Engineer: The starting design is an 86-residue minibinder: MTLRERLPRVEEEIEDARGGKYHGPIAWLILIVTVSYALEEFGDTPEVRELYRLARRAKRARSKEEMLEGYFAVRAKVRELLAAAQ

Its target is phosphoribosylpyrophosphate synthetase from Roseivirga: MKTNDRTLSQVLAELNEKGFKEQFTAKEKSIVATASKKEYTPYQLKIVDTFRFDGMTNPGDEEEIFVIEANDGTRGTLIMAGGPDQSQNVDLVKEIPEAAPLD

Here is the predicted structure of the unmutated complex.
């Protein structure tokens, strides 16, 4: 678990500097790279790291960055929040393999 | 969505974890979204604050078994809230 005090923006900037420049969004049927418009199945991706941000007193401010590599070499992030209108298709995100899965 | 409508999602996650379909990076966030529904429906009460505490404690889970304990605790508290609200 990542527990440092860096902000979401700071972590995203650091990841961008390391080459994770794409933004992934889990839509109804596929995971889409926002800049390239390319569509991926979950199996074409892997989660290589995660960062969690504490919402303090508001669960809607809880956030998580999923650091993703695609099999075509594309690197980027997918952001999920804890609010009631969380927009990512959780079922697709759950299918993305972890590079070092817990079990 | 109401908290009653959310409860099946928590049950589904418990069943997925028992069946070996556990995805650690997403697991605790599902509980956090559940807290967000409770907060909208019931407001900022001590009971909803306890639910949030339980969900955040699940962040520290380092295994499927520890995360299942977190799910069980959240499910139990959700059921208490729903029973008290009838």
């Amino acid at each position: 678990m990542k527990t440092n005090d860096r902000t979401l923006s700071q972590v995203l900037a650091e990841l961008n500097e390391k080459g994770f420049k794409e933004q992934f969004t889990a839509k109804e049927k596929s995971i889409v790279a926002t800049a390239s418009k390319k569509e991926y199945t979950p199996y074409q991706l892997k989660i290589v790291d995660t960062f969690r941000f504490d919402g303090m007193t508001n669960p809607g401010d809880e956030e998580e960055i999923f650091v993703i590599e695609a099999n075509d070499g594309t690197r980027g992030t997918l952001i999920m929040a804890g609010g009631p209108d969380q927009s990512q298709n959780v079922d697709l995100v759950k299918e993305i393999p972890e590079a070092a899965p817990l079990d | 969505m109401t908290l009653r409508e959310r409860l099946p999602r928590v049950e589904e996650e418990i069943e997925d974890a028992r069946g070996g379909k556990y995805h650690g990076p997403i697991a605790w966030l599902i509980l956090i979204v559940t807290v967000s529904y409770a907060l909208e429906e019931f407001g900022d009460t001590p009971e909803v604050r306890e639910l949030y505490r339980l969900a955040r404690r699940a962040k520290r889970a380092r295994s499927k078994e520890e995360m299942l304990e977190g799910y069980f605790a959240v499910r139990a508290k959700v059921r208490e809230l729903l029973a008290a609200a009838q």

How does it sit?

Analyst: Binder helix 2 lies across the target's strands and the loops around Pro59 and Gly82. Helix 1 pairs charges with target Asp91 and Lys94, while helix 3 follows the target's Asp54 loop. All structures and binding changes here are computed predictions, unconfirmed by measurement.

Engineer: Would Pro25Met/Arg56Ile make the complex more or less stable? The proline touches target Thr50, Phe66 and Glu98; the arginine bonds to target Asp54 and Met56.

Analyst: Far less stable, by prediction. No reliable pose emerges; losing the Asp54 salt bridge may contribute.

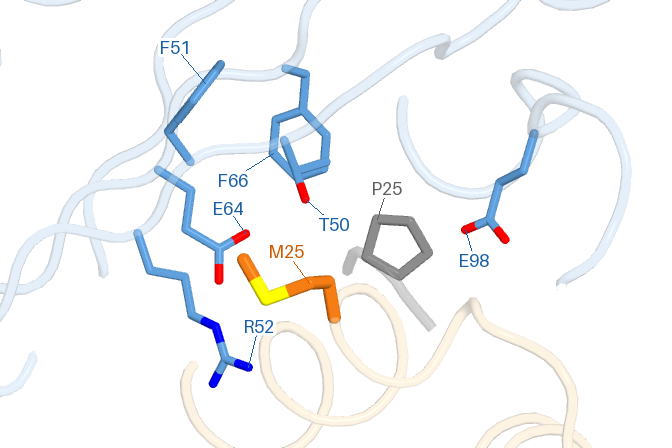
Pro25Met, with the old side chain gray, the new orange, and target residues including Thr50 and Phe66 blue. These views use one predicted model apiece and draw its polar contacts as dashes; some don't hold up in repeat predictions, and the text doesn't count them.

Engineer: Categorise Glu12Val/Lys64Arg, in helices 1 and 4. Neither original residue steadily contacts the target.

Analyst: Affinity-enhancing in the model, so both carry forward. Neither replacement makes steady contact either, leaving the gain unexplained.

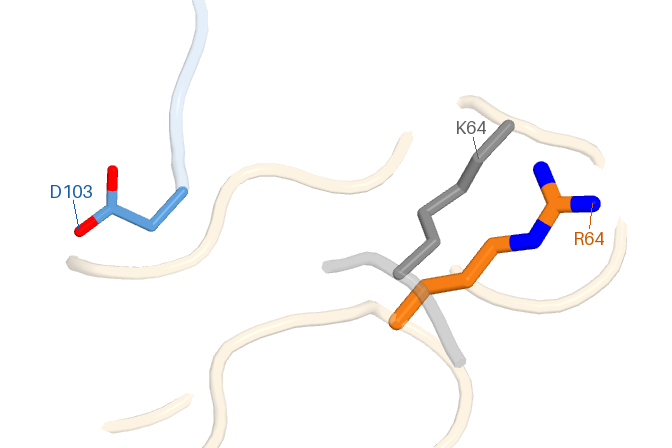
Lys64Arg, shown with target Asp103.

Engineer: Would Ile32Trp/Tyr52Met/Arg56Ala bind differently from the best design so far? All three positions contact the target loop spanning Asp54 to Glu62.

Analyst: Yes, far more weakly, the prediction says, with no dependable pose. Tryptophan may crowd the loop, while the other mutations remove hydrogen-bonding groups.

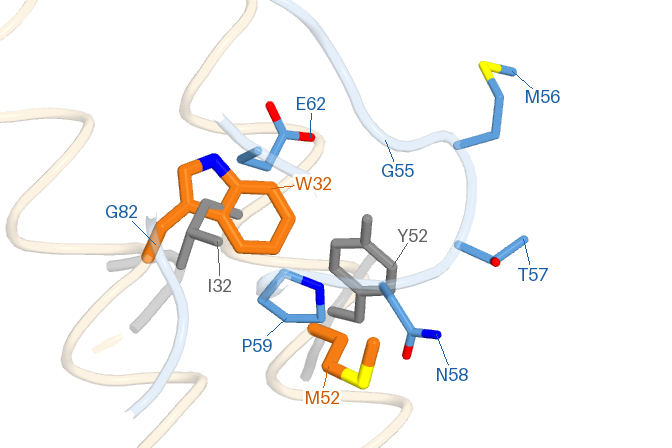
Ile32Trp/Tyr52Met beside target Met56, Pro59 and Glu62.

Engineer: How stable is the complex with His23Tyr/Val33Tyr/Leu39Gly? On the target, the histidine touches Lys94 and Glu98, the valine Gly82 and Gln86, and the leucine Pro59.

Analyst: Predicted stability falls sharply, and placement is uncertain. Glycine could loosen helix 2, though its effect isn't isolated.

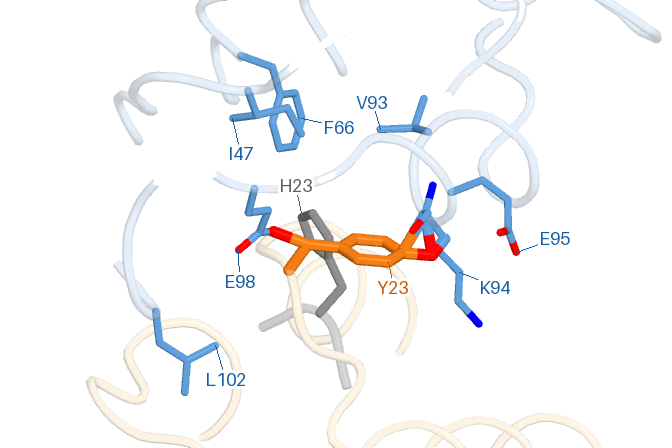
His23Tyr near target Lys94 and Glu98.

Engineer: Classify Val33Met/Tyr52Met/Leu68Glu. The valine meets target Gly82 and Gln86, the tyrosine hydrogen-bonds to target Met56 and Glu62, and the leucine has no steady partner.

Analyst: Strongly affinity-reducing as computed, with no clear pose. Methionine lacks tyrosine's ring and hydroxyl, which may matter at position 52.

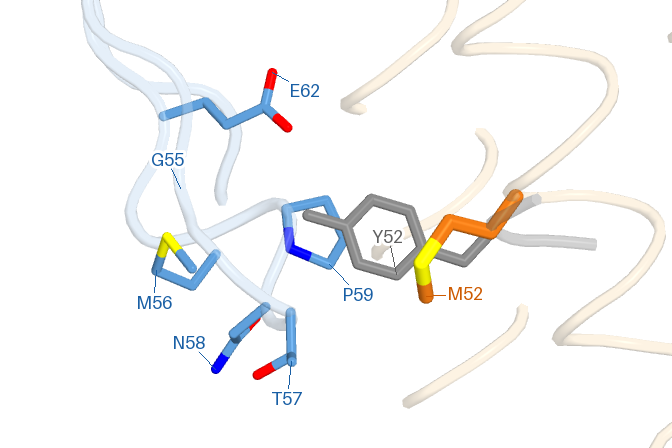
Tyr52Met beside target Met56, Pro59 and Glu62.

Engineer: Would Pro25Ile/Val35Leu alter binding? The proline rests against target Thr50, Phe66 and Leu102, the valine against target Pro59.

Analyst: Yes, much weaker binding is expected. The pose is unresolved, but compact, rigid proline plausibly suits the start of helix 2.

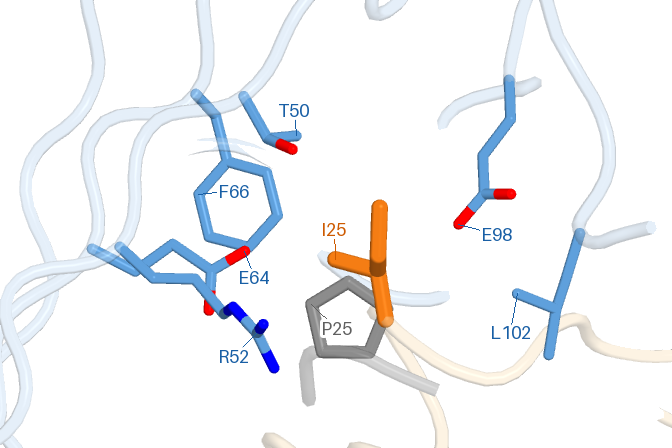
Pro25Ile near target Thr50, Phe66 and Leu102.

Engineer: Would His23Asn/Val33Arg/Glu40Arg raise or lower stability? On the target, the histidine contacts Lys94 and Glu98, the valine Gly82 and Gln86, and the glutamate Pro84.

Analyst: Modelled stability rises greatly, and all three carry forward. Binder Asn23 keeps the hydrogen bond to target Glu98, Arg33 adds one to the target's Ala81 backbone, and Arg40 forms a salt bridge with target Asp85. Long, positive side chains probably suit this loop's carbonyls and acid, though no mutation earns sole credit.

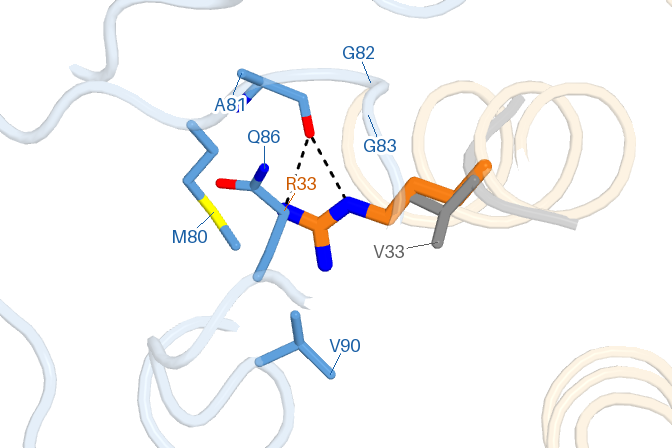
Val33Arg beside target Ala81, Gly82 and Gln86.

Engineer: Categorise Met1Gln/Leu39Met/Arg56His. The methionine grazes target Asp85, the leucine touches target Pro59, and the arginine pairs with target Asp54.

Analyst: Predicted to be strongly affinity-reducing. Binder Gln1 has no steady contact, and Met39 still touches the proline. His56 hydrogen-bonds to target Glu62 but lacks the salt bridge, a likely cost of a shorter, mostly neutral side chain.

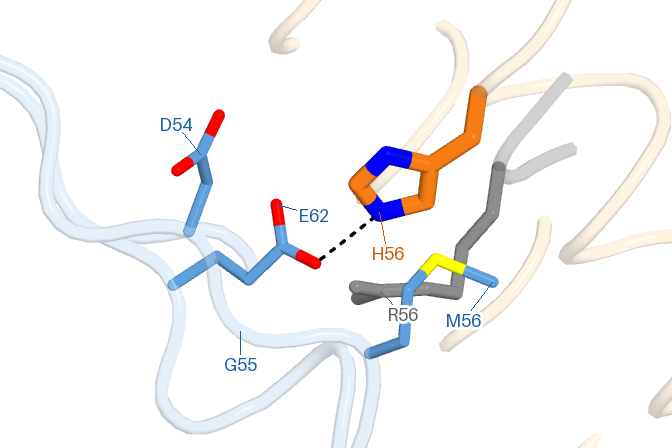
Arg56His near target Asp54, Met56 and Glu62.

Engineer: Does Ile32Tyr/Tyr37Thr change binding? The isoleucine lies against target Pro59 and Glu62; the tyrosine covers target Pro84 and bonds to Asp85's backbone.

Analyst: Yes, computed binding is far weaker, without a trustworthy pose. A ring may be too bulky at 32 yet useful at 37.

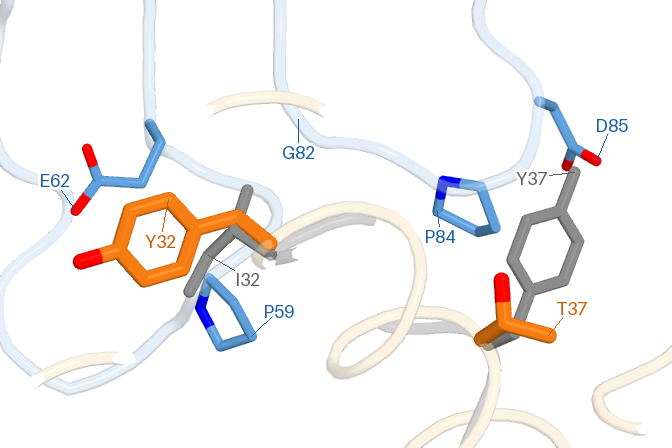
Ile32Tyr/Tyr37Thr with target Pro59, Glu62 and Pro84.

Engineer: Is the complex more or less stable with Leu29Met/Lys59Glu? The leucine touches target Glu64, Met80 and Ala81; the lysine, target Arg52 and Asp54.

Analyst: Much less stable in the model. Binder Met29 keeps those partners, while Glu59 makes its salt bridge with target Arg52 instead of Asp54. Hydrogen bonds from binder Arg33 and Tyr37 disappear, possibly reflecting a shifted fit.

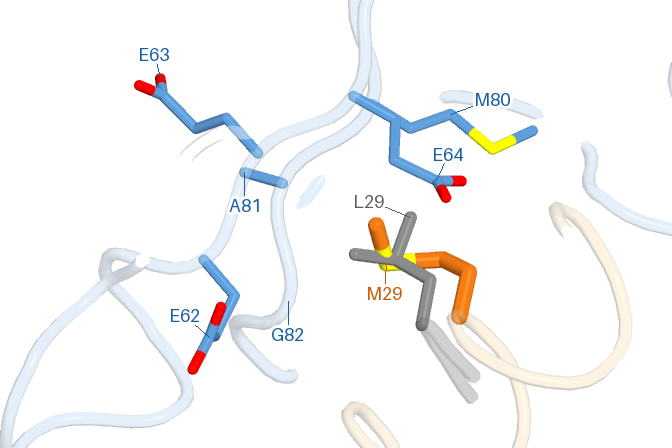
Leu29Met beside target Glu64, Met80 and Ala81.

Engineer: Classify Asn23Ser/Ser36Ile/Lys59Ala. On the target, the asparagine bonds to Glu98, the serine to the Gly60 and Gly82 backbones, and the lysine to Arg52 and Asp54.

Analyst: Strongly affinity-reducing, by prediction. Binder Ser23 keeps its bond, Ala59 loses the salt bridge, and Ile36 presses against target Pro59 and Pro84. Losing the hydroxyl between those loops is a plausible cause.

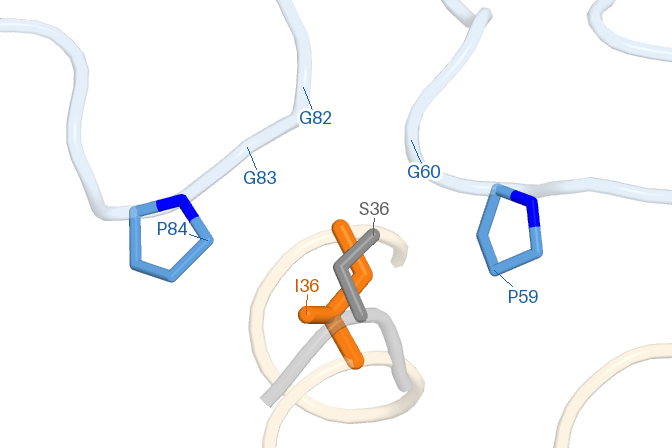
Ser36Ile among target Pro59, Gly60, Gly82 and Pro84.

Engineer: Would Gly24Trp/Arg33Ser bind any differently? The glycine has no steady contact; the arginine bonds to target Ala81 and lies along Gly82 and Gln86.

Analyst: Yes, far more weakly, as modelled. Binder Trp24 only brushes target Glu98, and Ser33 retains just target Gly82, probably being too short to replace arginine.

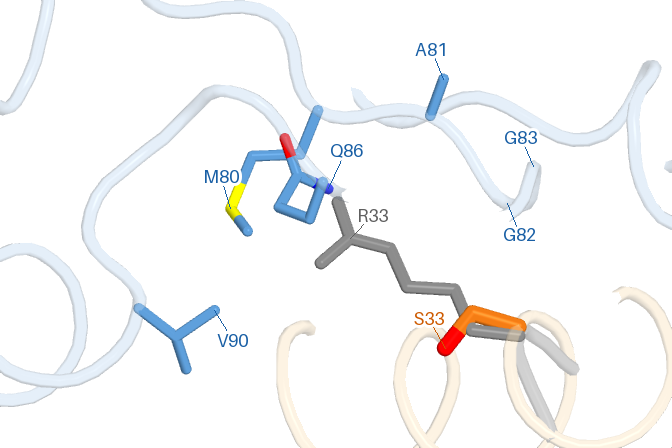
Arg33Ser near target Ala81, Gly82 and Gln86.

Engineer: What happens to stability with Asp16Glu/Leu29Phe/Ser36Ala? On the target, the aspartate pairs with Lys94, the leucine touches Glu64, Met80 and Ala81, and the serine links Gly60 and Gly82.

Analyst: A large drop is predicted, with no settled pose. Phenylalanine may overfill its site, and alanine cannot make serine's hydrogen bonds.

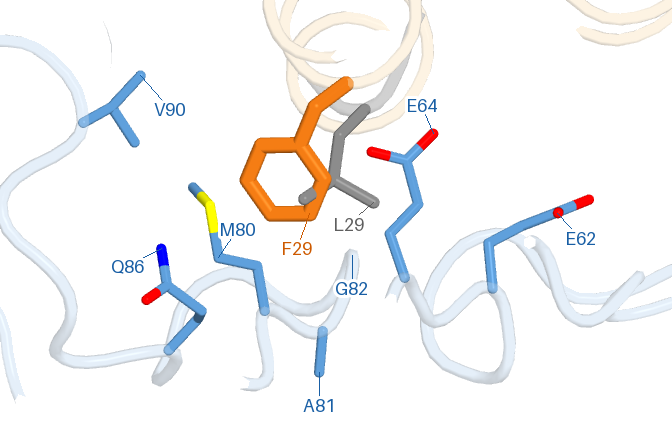
Leu29Phe beside target Glu64, Met80 and Ala81.

Engineer: Categorise Ser36Glu/Arg56Gly, replacing the partners of those target glycines and target Asp54.

Analyst: Strongly affinity-reducing in the prediction, and placement is unreliable. Glutamate probably fits poorly beside backbone carbonyls, while glycine forfeits a salt bridge.

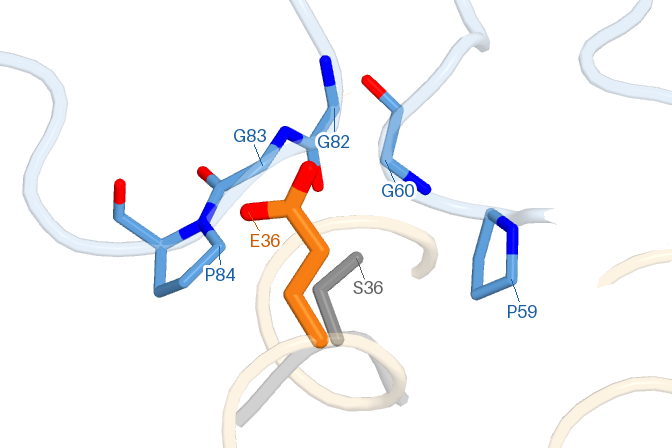
Ser36Glu laid onto the earlier design's pose, near target Gly60 and Gly82.

Engineer: Does Met1Gln/Ser36Lys affect binding? The methionine skims target Asp85, and the serine bonds to both glycines.

Analyst: Yes, expected binding is far weaker, with no convincing pose. Lysine can donate hydrogen bonds, so its size may be the trouble.

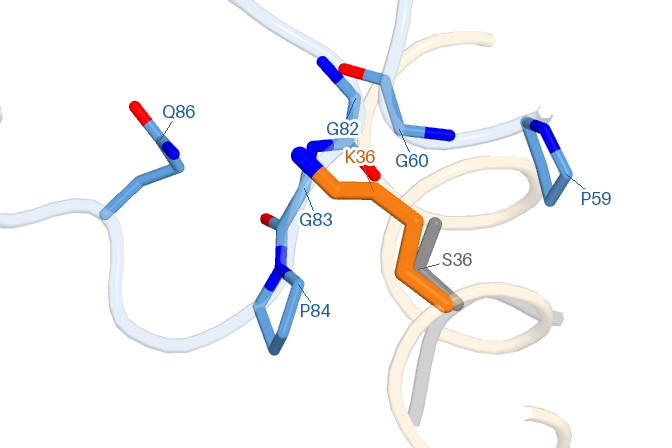
Ser36Lys laid onto the earlier pose, near target Gly60 and Gly82.

Engineer: Would Ser36Arg/Tyr37Asp leave the complex more or less stable? These neighbours contact target Gly60 and the Gly82 to Asp85 stretch.

Analyst: Far less stable as computed, with the pose undetermined. Arginine may crowd the loops, and aspartate could repel target Asp85.

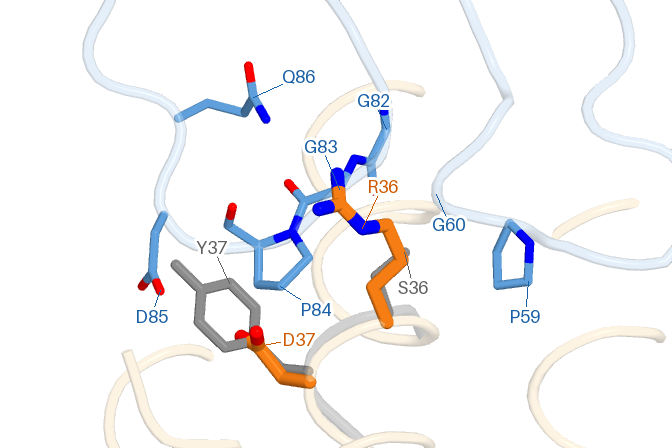
Ser36Arg/Tyr37Asp laid onto the earlier pose, with target Gly82, Pro84 and Asp85.

Engineer: Classify Trp28Phe/Arg40Glu/Arg56Glu. The tryptophan touches target Arg52 and bonds to Glu62; the arginines pair with target Asp85 and Asp54.

Analyst: Modelled as strongly affinity-reducing, without a credible pose. Both glutamates would presumably face acids, and phenylalanine lacks tryptophan's hydrogen-bond donor.

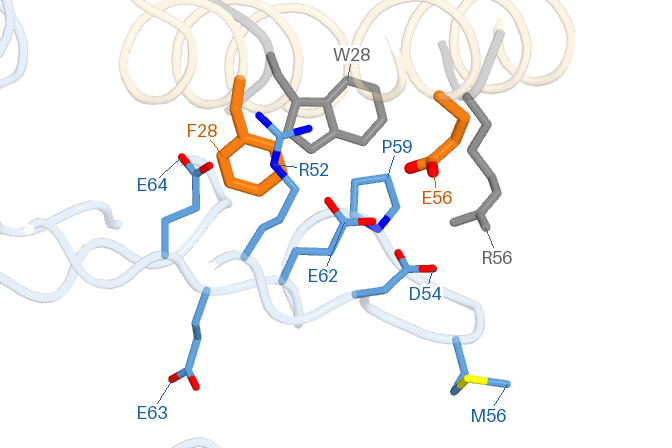
Trp28Phe/Arg56Glu near target Arg52, Asp54 and Glu62.

Engineer: Would Lys21Arg/Lys59Ala bind differently from the best design so far? The first lysine, in a loop, contacts target Lys94 and Glu95; the second, target Arg52 and Asp54.

Analyst: No, predicted binding is essentially unchanged, and neither mutation is kept. Binder Arg21 merely grazes target Lys94, and Ala59 target Arg52. Both lysines' salt bridges seem dispensable, which points toward Ser36Ile in the earlier step containing Lys59Ala.

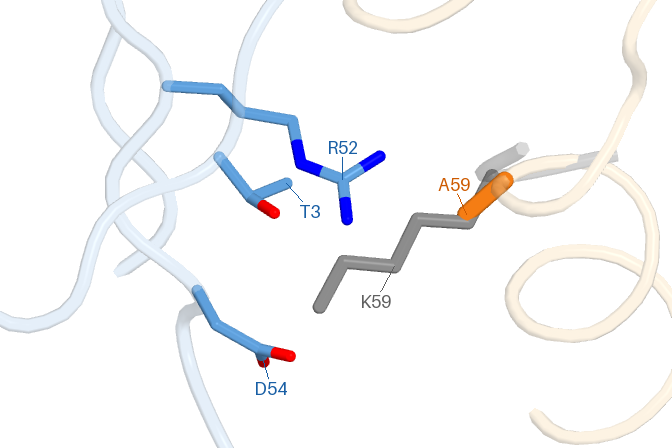
Lys59Ala beside target Arg52 and Asp54.

Engineer: Which design is best overall?

Analyst: The one carrying Glu12Val/His23Asn/Val33Arg/Glu40Arg/Lys64Arg, predicted to bind far better than the start, with a confidently modelled interface: MTLRERLPRVEVEIEDARGGKYNGPIAWLILIRTVSYALREFGDTPEVRELYRLARRAKRARSREEMLEGYFAVRAKVRELLAAAQ

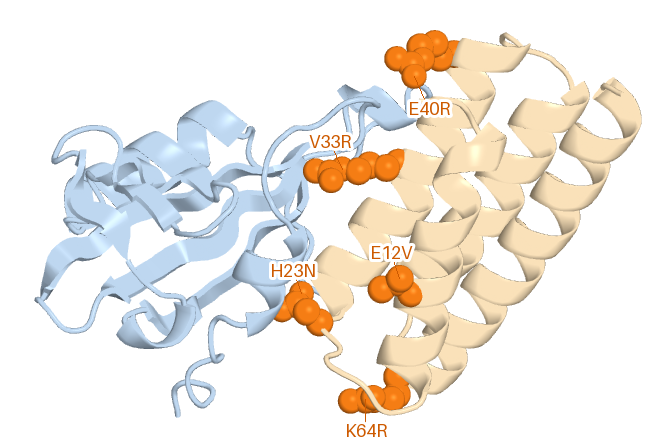
The final complex, with the target pale blue, the binder pale orange and mutated side chains as orange spheres.

Engineer: What does this target want from a binder?

Analyst: The predictions favor a helix laying nonpolar Pro25, Ile26 and Leu29 over the target's strands, with Trp28 against target Arg52 and Glu62, and aliphatic residues at 32, 35 and 39 around target Pro59. Small, polar Ser36 fits between the target's loops, and Tyr37 and Tyr52 each combine proline packing with a backbone hydrogen bond.

They also favor arginines at 33, 40 and 56, reaching the target's Ala81 backbone, Asp85 and Asp54, while helix 1 acids face target Lys94. They argue against replacing binder Pro25, Ser36 or Arg56, putting aromatic bulk at 29 or 32, or adding acids beside the target's acidic loops. Because every step combines mutations, these individual preferences remain inferences.